Shaping a minibinder against a DUF3263 domain-containing protein

This site on a DUF3263 domain-containing protein from Actinomycetes posed a mixed chemical problem. Its helices presented positively charged arginines among nonpolar side chains and polar amides, while a loop offered proline, valines and exposed backbone. A binder had to cover the greasy surfaces without stranding the polar groups between them. All structures and binding effects described here were computed, and none was measured.

The target sequence was: MTWLNPISIERLIDFAAAHPGPVVGAVDEAVRKDFGISPARYLQLLNRAIETPEALEHDPQTTYRLRRINEQRARTREARLGHL

The starting minibinder, 93 residues long, was: MEVDINKVKELFKELLDEIDNMDISEEKREEAKKNAKETEEAYIQIFKDFAEGELDLEDAKPVMFQYADYNPDDIAKEVDKIALKLLDYLENL

The predicted pose of the binder on its target:
């Protein structure tokens, strides 16, 4: 029963390190199986987790990589929407 | 809280029809349609999570745009427009 094992920052970071691509298809299925939550909920939790000092302490390389990816996505989106 | 899932479906139907008419290879078309359908499913789930109180608007916004980024750039631009319309709908409920 996955409900009895709380979703920790460390579990979120470890999963993200093992599944670096889009959360669709097989990764979507793995999120549902491993965490018992929707992929959207997983992404919400991950986005919060990577901003914590606990994530940096656990896996600084993955945490910094995910922060940079999120920053680049925001810049790309601004460029796309600004072009409209 | 009540959300209208049909708003998501209607906007993505328009996008899928547009992809059908794009001047691209059949391989790229099938990939684009698959990505768009996956994004639609994610947005429907986000609406459901929002209605159930599992996701607030502040958290929904970055996740919706993150799913848009899984699409090719030309399509991601159209998905961003869809996301903005849907977020505006949720904000004014």
């Amino acid at each position: 029963m996955t409900w009895l094992n709380p979703i920790s920052i460390e579990r979120l970071i470890d999963f993200a390190a093992a599944h670096p691509g889009p959360v669709v298809g097989a990764v979507d299925e793995a999120v549902r199986k491993d965490f018992g939550i929707s992929p959207a909920r997983y992404l919400q939790l991950l986005n919060r987790a990577i901003e914590t000092p606990e994530a940096l302490e656990h896996d600084p390389q993955t945490t910094y990589r995910l922060r940079r990816i999120n920053e680049q996505r925001a810049r790309t989106r601004e460029a796309r929407l600004g072009h409209l | 809280m009540e959300v209208d899932i049909n708003k998501v479906k209607e906007l993505f139907k328009e996008l899928l029809d547009e992809i059908d008419n794009m001047d691209i290879s059949e391989e790229k078309r099938e990939e684009a349609k698959k990505n768009a359908k996956e994004t639609e499913e994610a947005y429907i789930q986000i609406f459901k999570d929002f209605a159930e109180g599992e996701l607030d608007l502040e958290d929904a916004k970055p996740v919706m745009f993150q799913y848009a980024d899984y699409n090719p750039d030309d399509i991601a631009k159209e998905v961003d427009k869809i996301a903005l319309k849907l977020l505006d709908y949720l904000e004014n409920l």

Each trial made one or more swaps in the reference, the best design up to that point, and was compared with it.

Trial 1. Q45M/A76Y was expected to enhance affinity. In binder helix 2, Gln45 had rested against target Ser38, whereas methionine also reached Pro39 and Ala40. In helix 4, Ala76 had only grazed target Arg80, which tyrosine both packed against and hydrogen-bonded. Binder Ile46 lost touch with target Ala40. Either swap could have supplied the benefit, and both entered the reference.

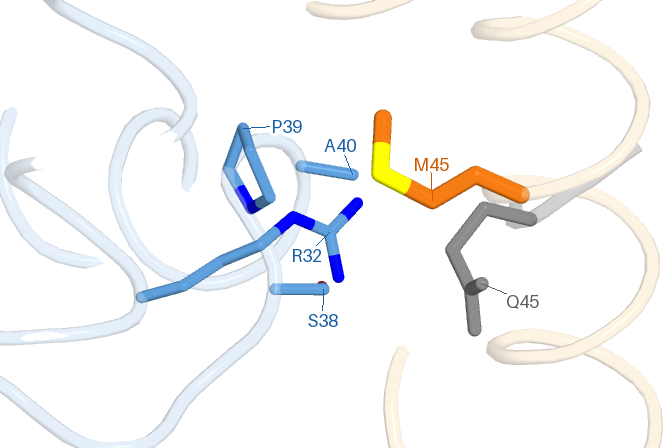
Q45M is shown with target Arg32, Ser38, Pro39 and Ala40, the old side chain in gray, the new in orange and the target's residues in blue. Here and below, any dashes link polar atoms that lie close in one sampled model; only those that persist from model to model count as bonds in the text.

Trial 2. V63N, in helix 3, was expected to reduce affinity sharply. Valine had nestled against target Ala40, Leu43 and Gln44, and the variant yielded no reliable binding arrangement. This largely nonpolar patch probably could not compensate an amide for giving up water.

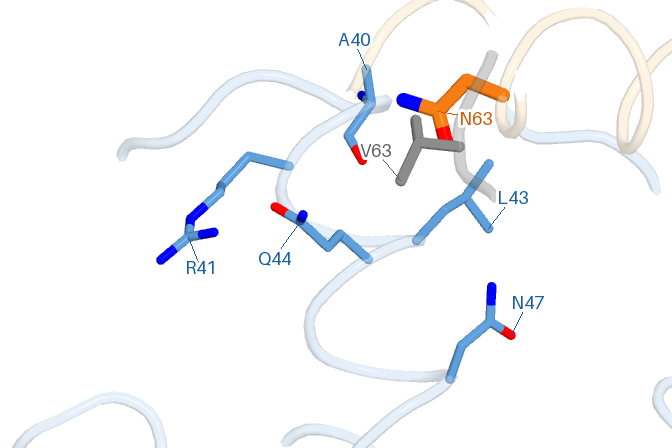
V63N is shown with target Ala40, Leu43 and Gln44.

Trial 3. D49K/D59F was expected to reduce affinity greatly. Asp49 in helix 2 had hydrogen-bonded to target Ser38, while Asp59 in helix 3 had hydrogen-bonded to target Gln44 and formed a salt bridge with Arg48. No dependable complex emerged. Removing two acids plausibly suited this positive surface poorly, though their effects were not separated here.

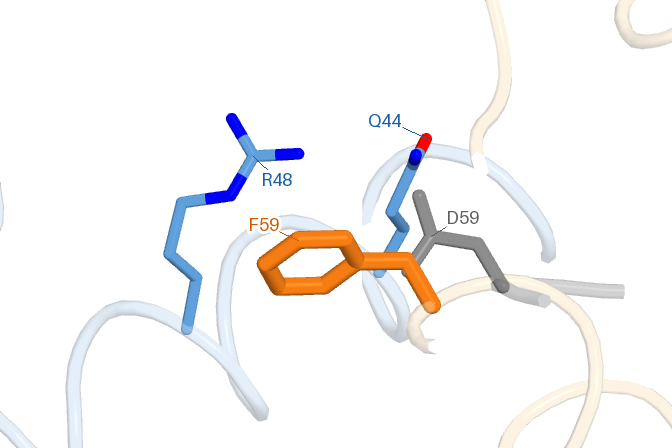
D59F is shown with target Gln44 and Arg48.

Trial 4. For E54N, in a binder loop, a large reduction in affinity was expected. Both side chains merely brushed target Arg41 and Gln44, and binder Gln66 gained contact with target Leu43. The contacts did not explain the result, although weaker long-range charge attraction may have contributed.

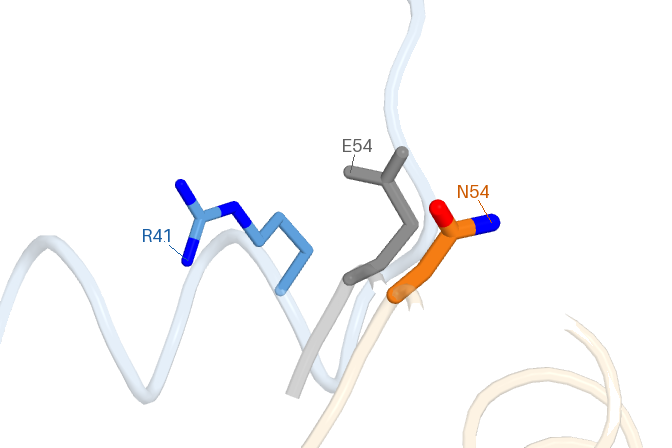
E54N is shown with target Arg41.

Trial 5. The helix 4 swap D80T was expected to reduce affinity. Threonine kept aspartate's contact with target Leu81 but lost its salt bridge to target Arg80. Binder Asp73 picked up that arginine, and binder Tyr76 replaced binder Leu84 against target Leu81, apparently without making up the loss.

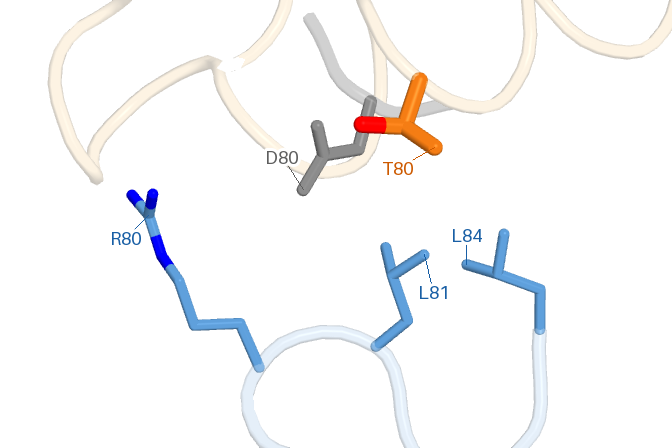
D80T is shown with target Arg80, Leu81 and Leu84.

Trial 6. Y70F, in helix 3, was expected to reduce affinity steeply. Tyrosine had lain against target Pro22 and Val24 and hydrogen-bonded to the Val23 backbone. Phenylalanine touched target Pro22, Val23 and Leu43 but lacked the hydroxyl for that bond. Binder Met45 and Asp49 also lost contacts, suggesting that the hydroxyl helped position the wider interface.

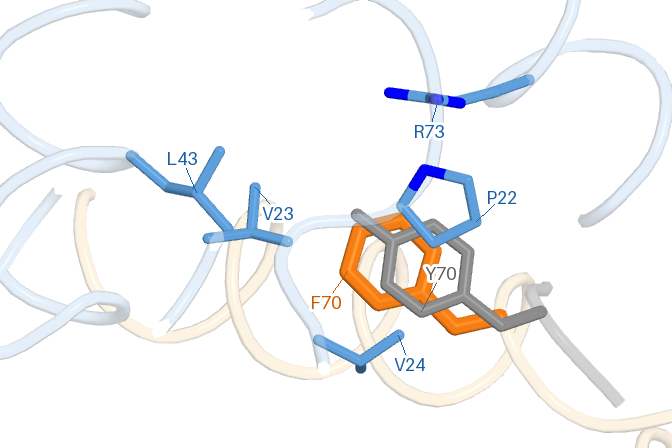
Y70F is shown with target Pro22, Val23, Val24 and Leu43.

Trial 7. With P62S, in helix 3, enhanced affinity was expected, and the swap was carried forward. Neither proline nor serine did more than skim target Asn47, while binder Gln66 gained packing against target Leu43. Direct contacts explained little, but removing a proline may have relaxed the helix.

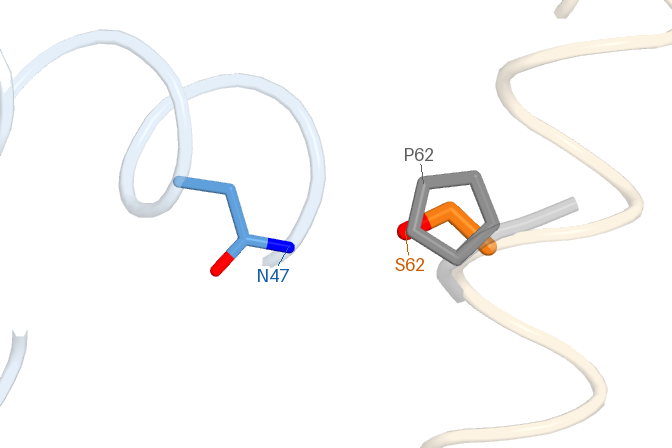
P62S is shown with target Asn47.

Trial 8. D49K alone was expected to reduce affinity severely. Aspartate had hydrogen-bonded to target Ser38, and with lysine the binder could not be placed reliably. A longer, positive side chain probably could not replace that hydrogen-bond acceptor and may have been repelled by target Arg41.

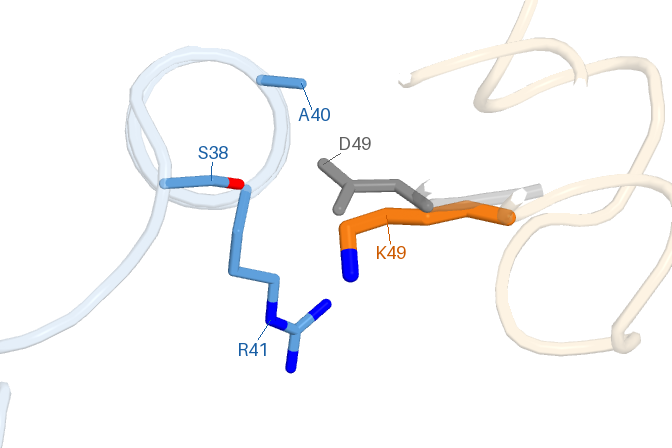
D49K is shown with target Ser38, Ala40 and Arg41.

Trial 9. On its own, D59L was expected to reduce affinity greatly. Leucine touched target Ala40 and Gln44 but gave up aspartate's hydrogen bond to Gln44 and salt bridge to Arg48. Binder Met45 and Leu55 lost packing too. Nonpolar contact seemed a poor substitute for those polar partnerships.

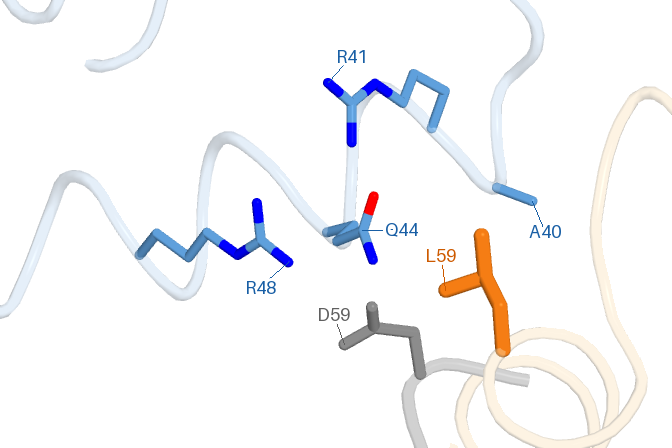
D59L is shown with target Ala40, Gln44 and Arg48.

Trial 10. F65A, in helix 3, was expected to reduce affinity. Phenylalanine had leaned on target Arg77 and Leu81, whereas alanine reached only Arg77. The likely cost was surrendering contact without gaining any interaction in exchange.

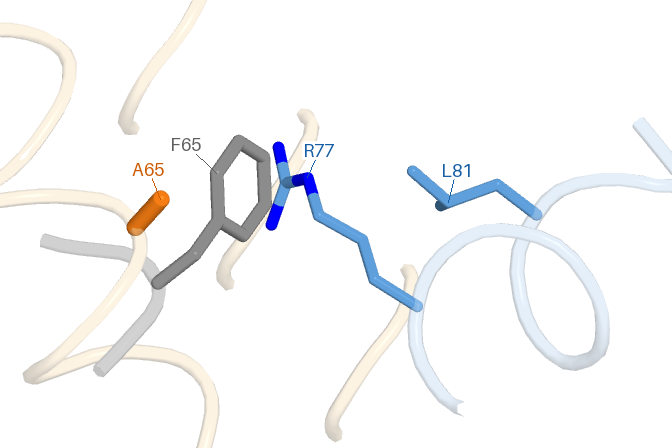
F65A is shown with target Arg77 and Leu81.

Trial 11. For M45V, the expectation was reduced affinity. Methionine had spanned target Ser38, Pro39 and Ala40, while valine scarcely reached Arg32, Ser38 and Ala40. A short, branched side chain apparently could not cover this patch from helix 2.

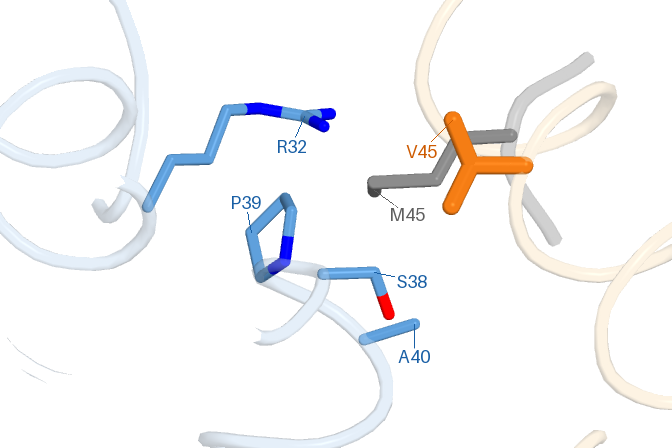
M45V is shown with target Arg32, Ser38, Pro39 and Ala40.

Trial 12. D49W/V63M was expected to reduce affinity sharply. Binder Asp49 had bonded to target Ser38, and binder Val63 had fitted against target Ala40 and Leu43. The variant gave no trustworthy bound structure. Crowding or the missing hydrogen bond could have been responsible, and neither swap could be singled out.

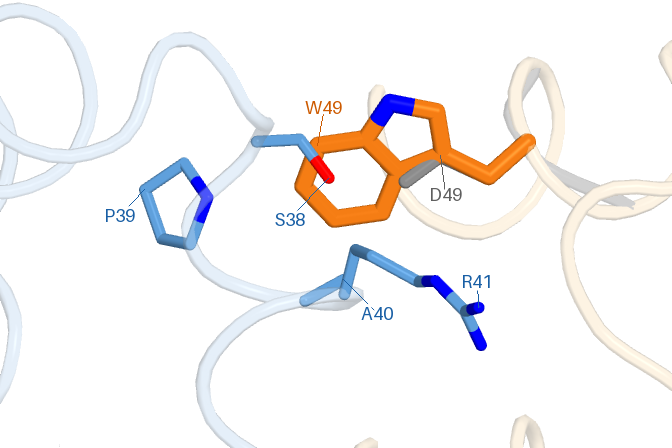
D49W, laid onto the earlier design's pose, is shown with target Ser38, Pro39, Ala40 and Arg41.

Trial 13. Q66F, in helix 3, was expected to reduce affinity by a wide margin. The ring kept glutamine's contacts with target Leu43 and Arg73 and added Pro22, but lost the hydrogen bond to Asn47. Binder Tyr70 also lost its bond to the target Val23 backbone, perhaps displaced by the added bulk.

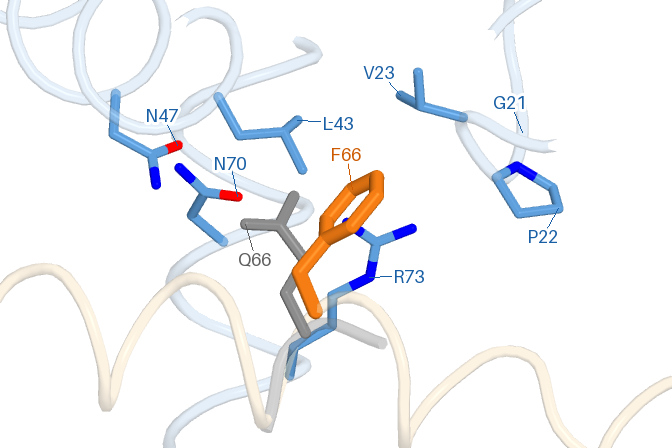
Q66F is shown with target Pro22, Val23, Leu43, Asn47 and Arg73.

Trial 14. Y70E was expected to reduce affinity. Glutamate still touched target Pro22 and formed a salt bridge with Arg73, but lost tyrosine's Val24 contact and Val23 backbone bond. The new charge pair may explain why the penalty was milder than with phenylalanine.

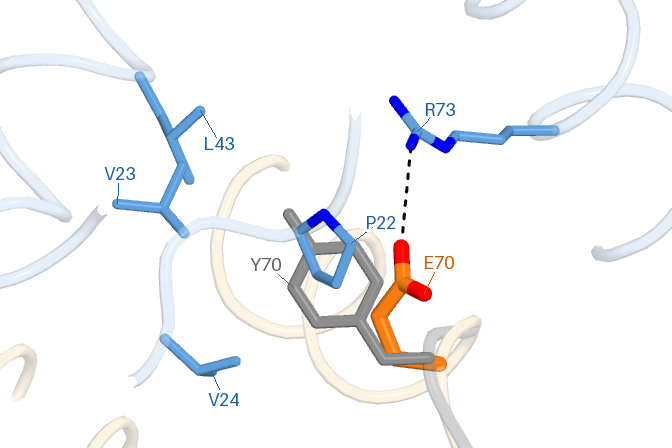
Y70E is shown with target Pro22, Val23, Val24 and Arg73.

Trial 15. With Q66M, reduced affinity was expected. Methionine preserved the packing against target Leu43 and Arg73 but could not reproduce the hydrogen bond to Asn47. As no other contact changed, glutamine's amide appeared valuable in itself.

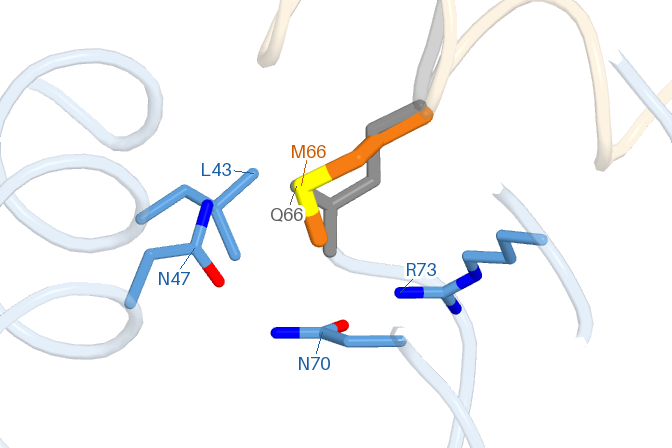
Q66M is shown with target Leu43, Asn47 and Arg73.

Trial 16. F65E was expected to enhance affinity, and it joined the reference. Phenylalanine had touched target Arg77 and Leu81, yet glutamate held no lasting contact. Instead, target Arg80 gained backbone hydrogen bonds with binder Asp69 and Asn71 and a salt bridge with binder Asp73. Binder Gln66 let go of target Leu43, and binder Asp69 lost its packing on target Arg73 and bridge to target Arg77. Unlike alanine, glutamate added negative charge, which may have favored this rearrangement among the arginines.

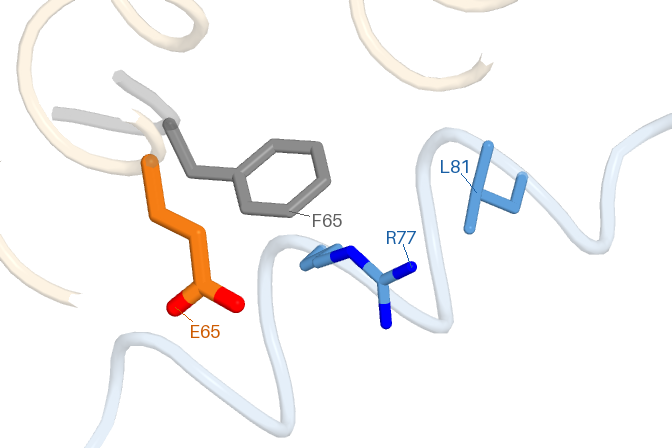
F65E is shown with target Arg77 and Leu81.

Trial 17. The loop swap D73G was expected to reduce affinity greatly. Aspartate's salt bridge to target Arg80 vanished, along with that arginine's backbone bonds to binder Asp69 and Asn71. Binder Glu65 now paired with target Arg77, apparently too little compensation. Lost charge and glycine's flexibility may both have loosened the loop.

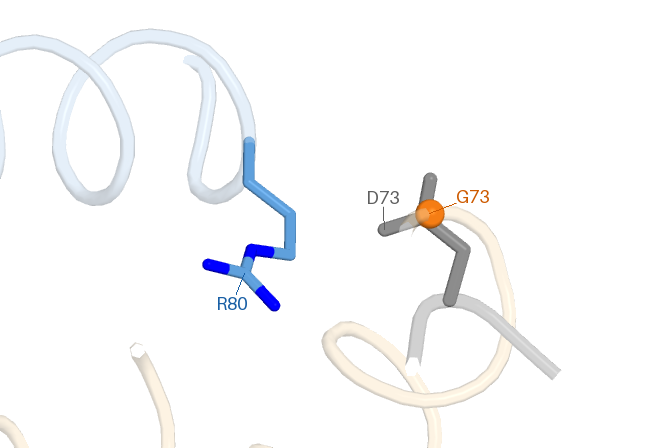
D73G is shown with target Arg80.

Trial 18. For Y67R/Y70M, in helix 3, a steep reduction in affinity was expected. Both tyrosines had hydrogen-bonded to the target Val23 backbone, and neither replacement did. Methionine still covered target Pro22 and Val24, but arginine only grazed Val24 and abandoned Leu43. Binder Glu38 and Met45 also lost packing. The hold on the target loop probably weakened, though each swap's share remained unknown.

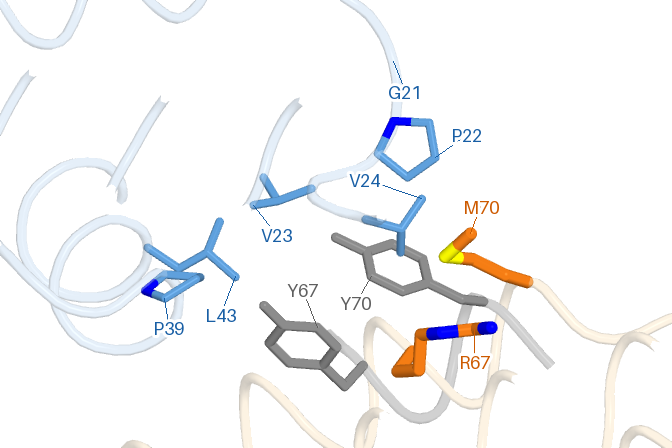
Y67R/Y70M is shown with target Pro22, Val23, Val24 and Leu43.

The best design overall came from trial 16 and carried Q45M/P62S/F65E/A76Y. It was expected to bind far better than the starting design, and its interface was predicted with confidence.

Its sequence was: MEVDINKVKELFKELLDEIDNMDISEEKREEAKKNAKETEEAYIMIFKDFAEGELDLEDAKSVMEQYADYNPDDIYKEVDKIALKLLDYLENL

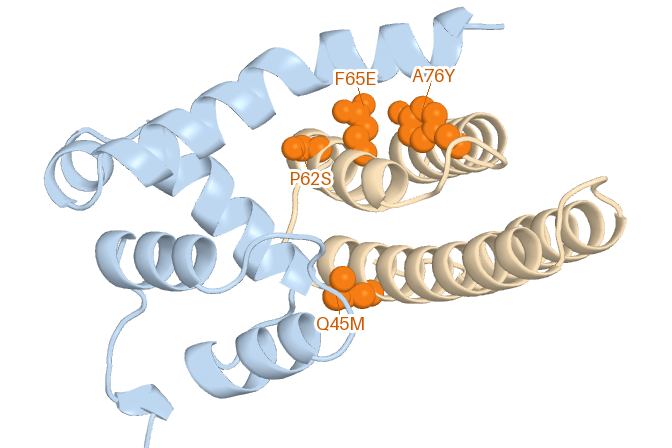
The whole final complex is shown with the target in pale blue, the binder in pale orange and the side chains that differ from the start as orange spheres.

Against this target, the predictions favored packing combined with well-placed hydrogen bonds. Binder positions 67 and 70 were best served by tyrosines, whose rings covered the target loop while their hydroxyls reached its backbone. Position 66 favored glutamine for target Asn47. The patch around target Ala40 suited a long, flexible methionine at binder position 45 and a compact, nonpolar valine at 63. Serine was preferred to proline at 62, while tyrosine at 76 covered target Arg80 and Leu81 but was never tested alone.

The predictions also favored acids on the binder: Asp49 for target Ser38, Glu54 for target Arg41, Asp59 for target Gln44 and Arg48, and Asp73 and Asp80 for target Arg80 and Arg77, respectively. Glutamate was preferred at binder position 65 even without a steady partner. The changes they disfavored were removing or reversing these charges, trading hydrogen-bonding groups for nonpolar bulk, and shortening a packing side chain with nothing gained in return.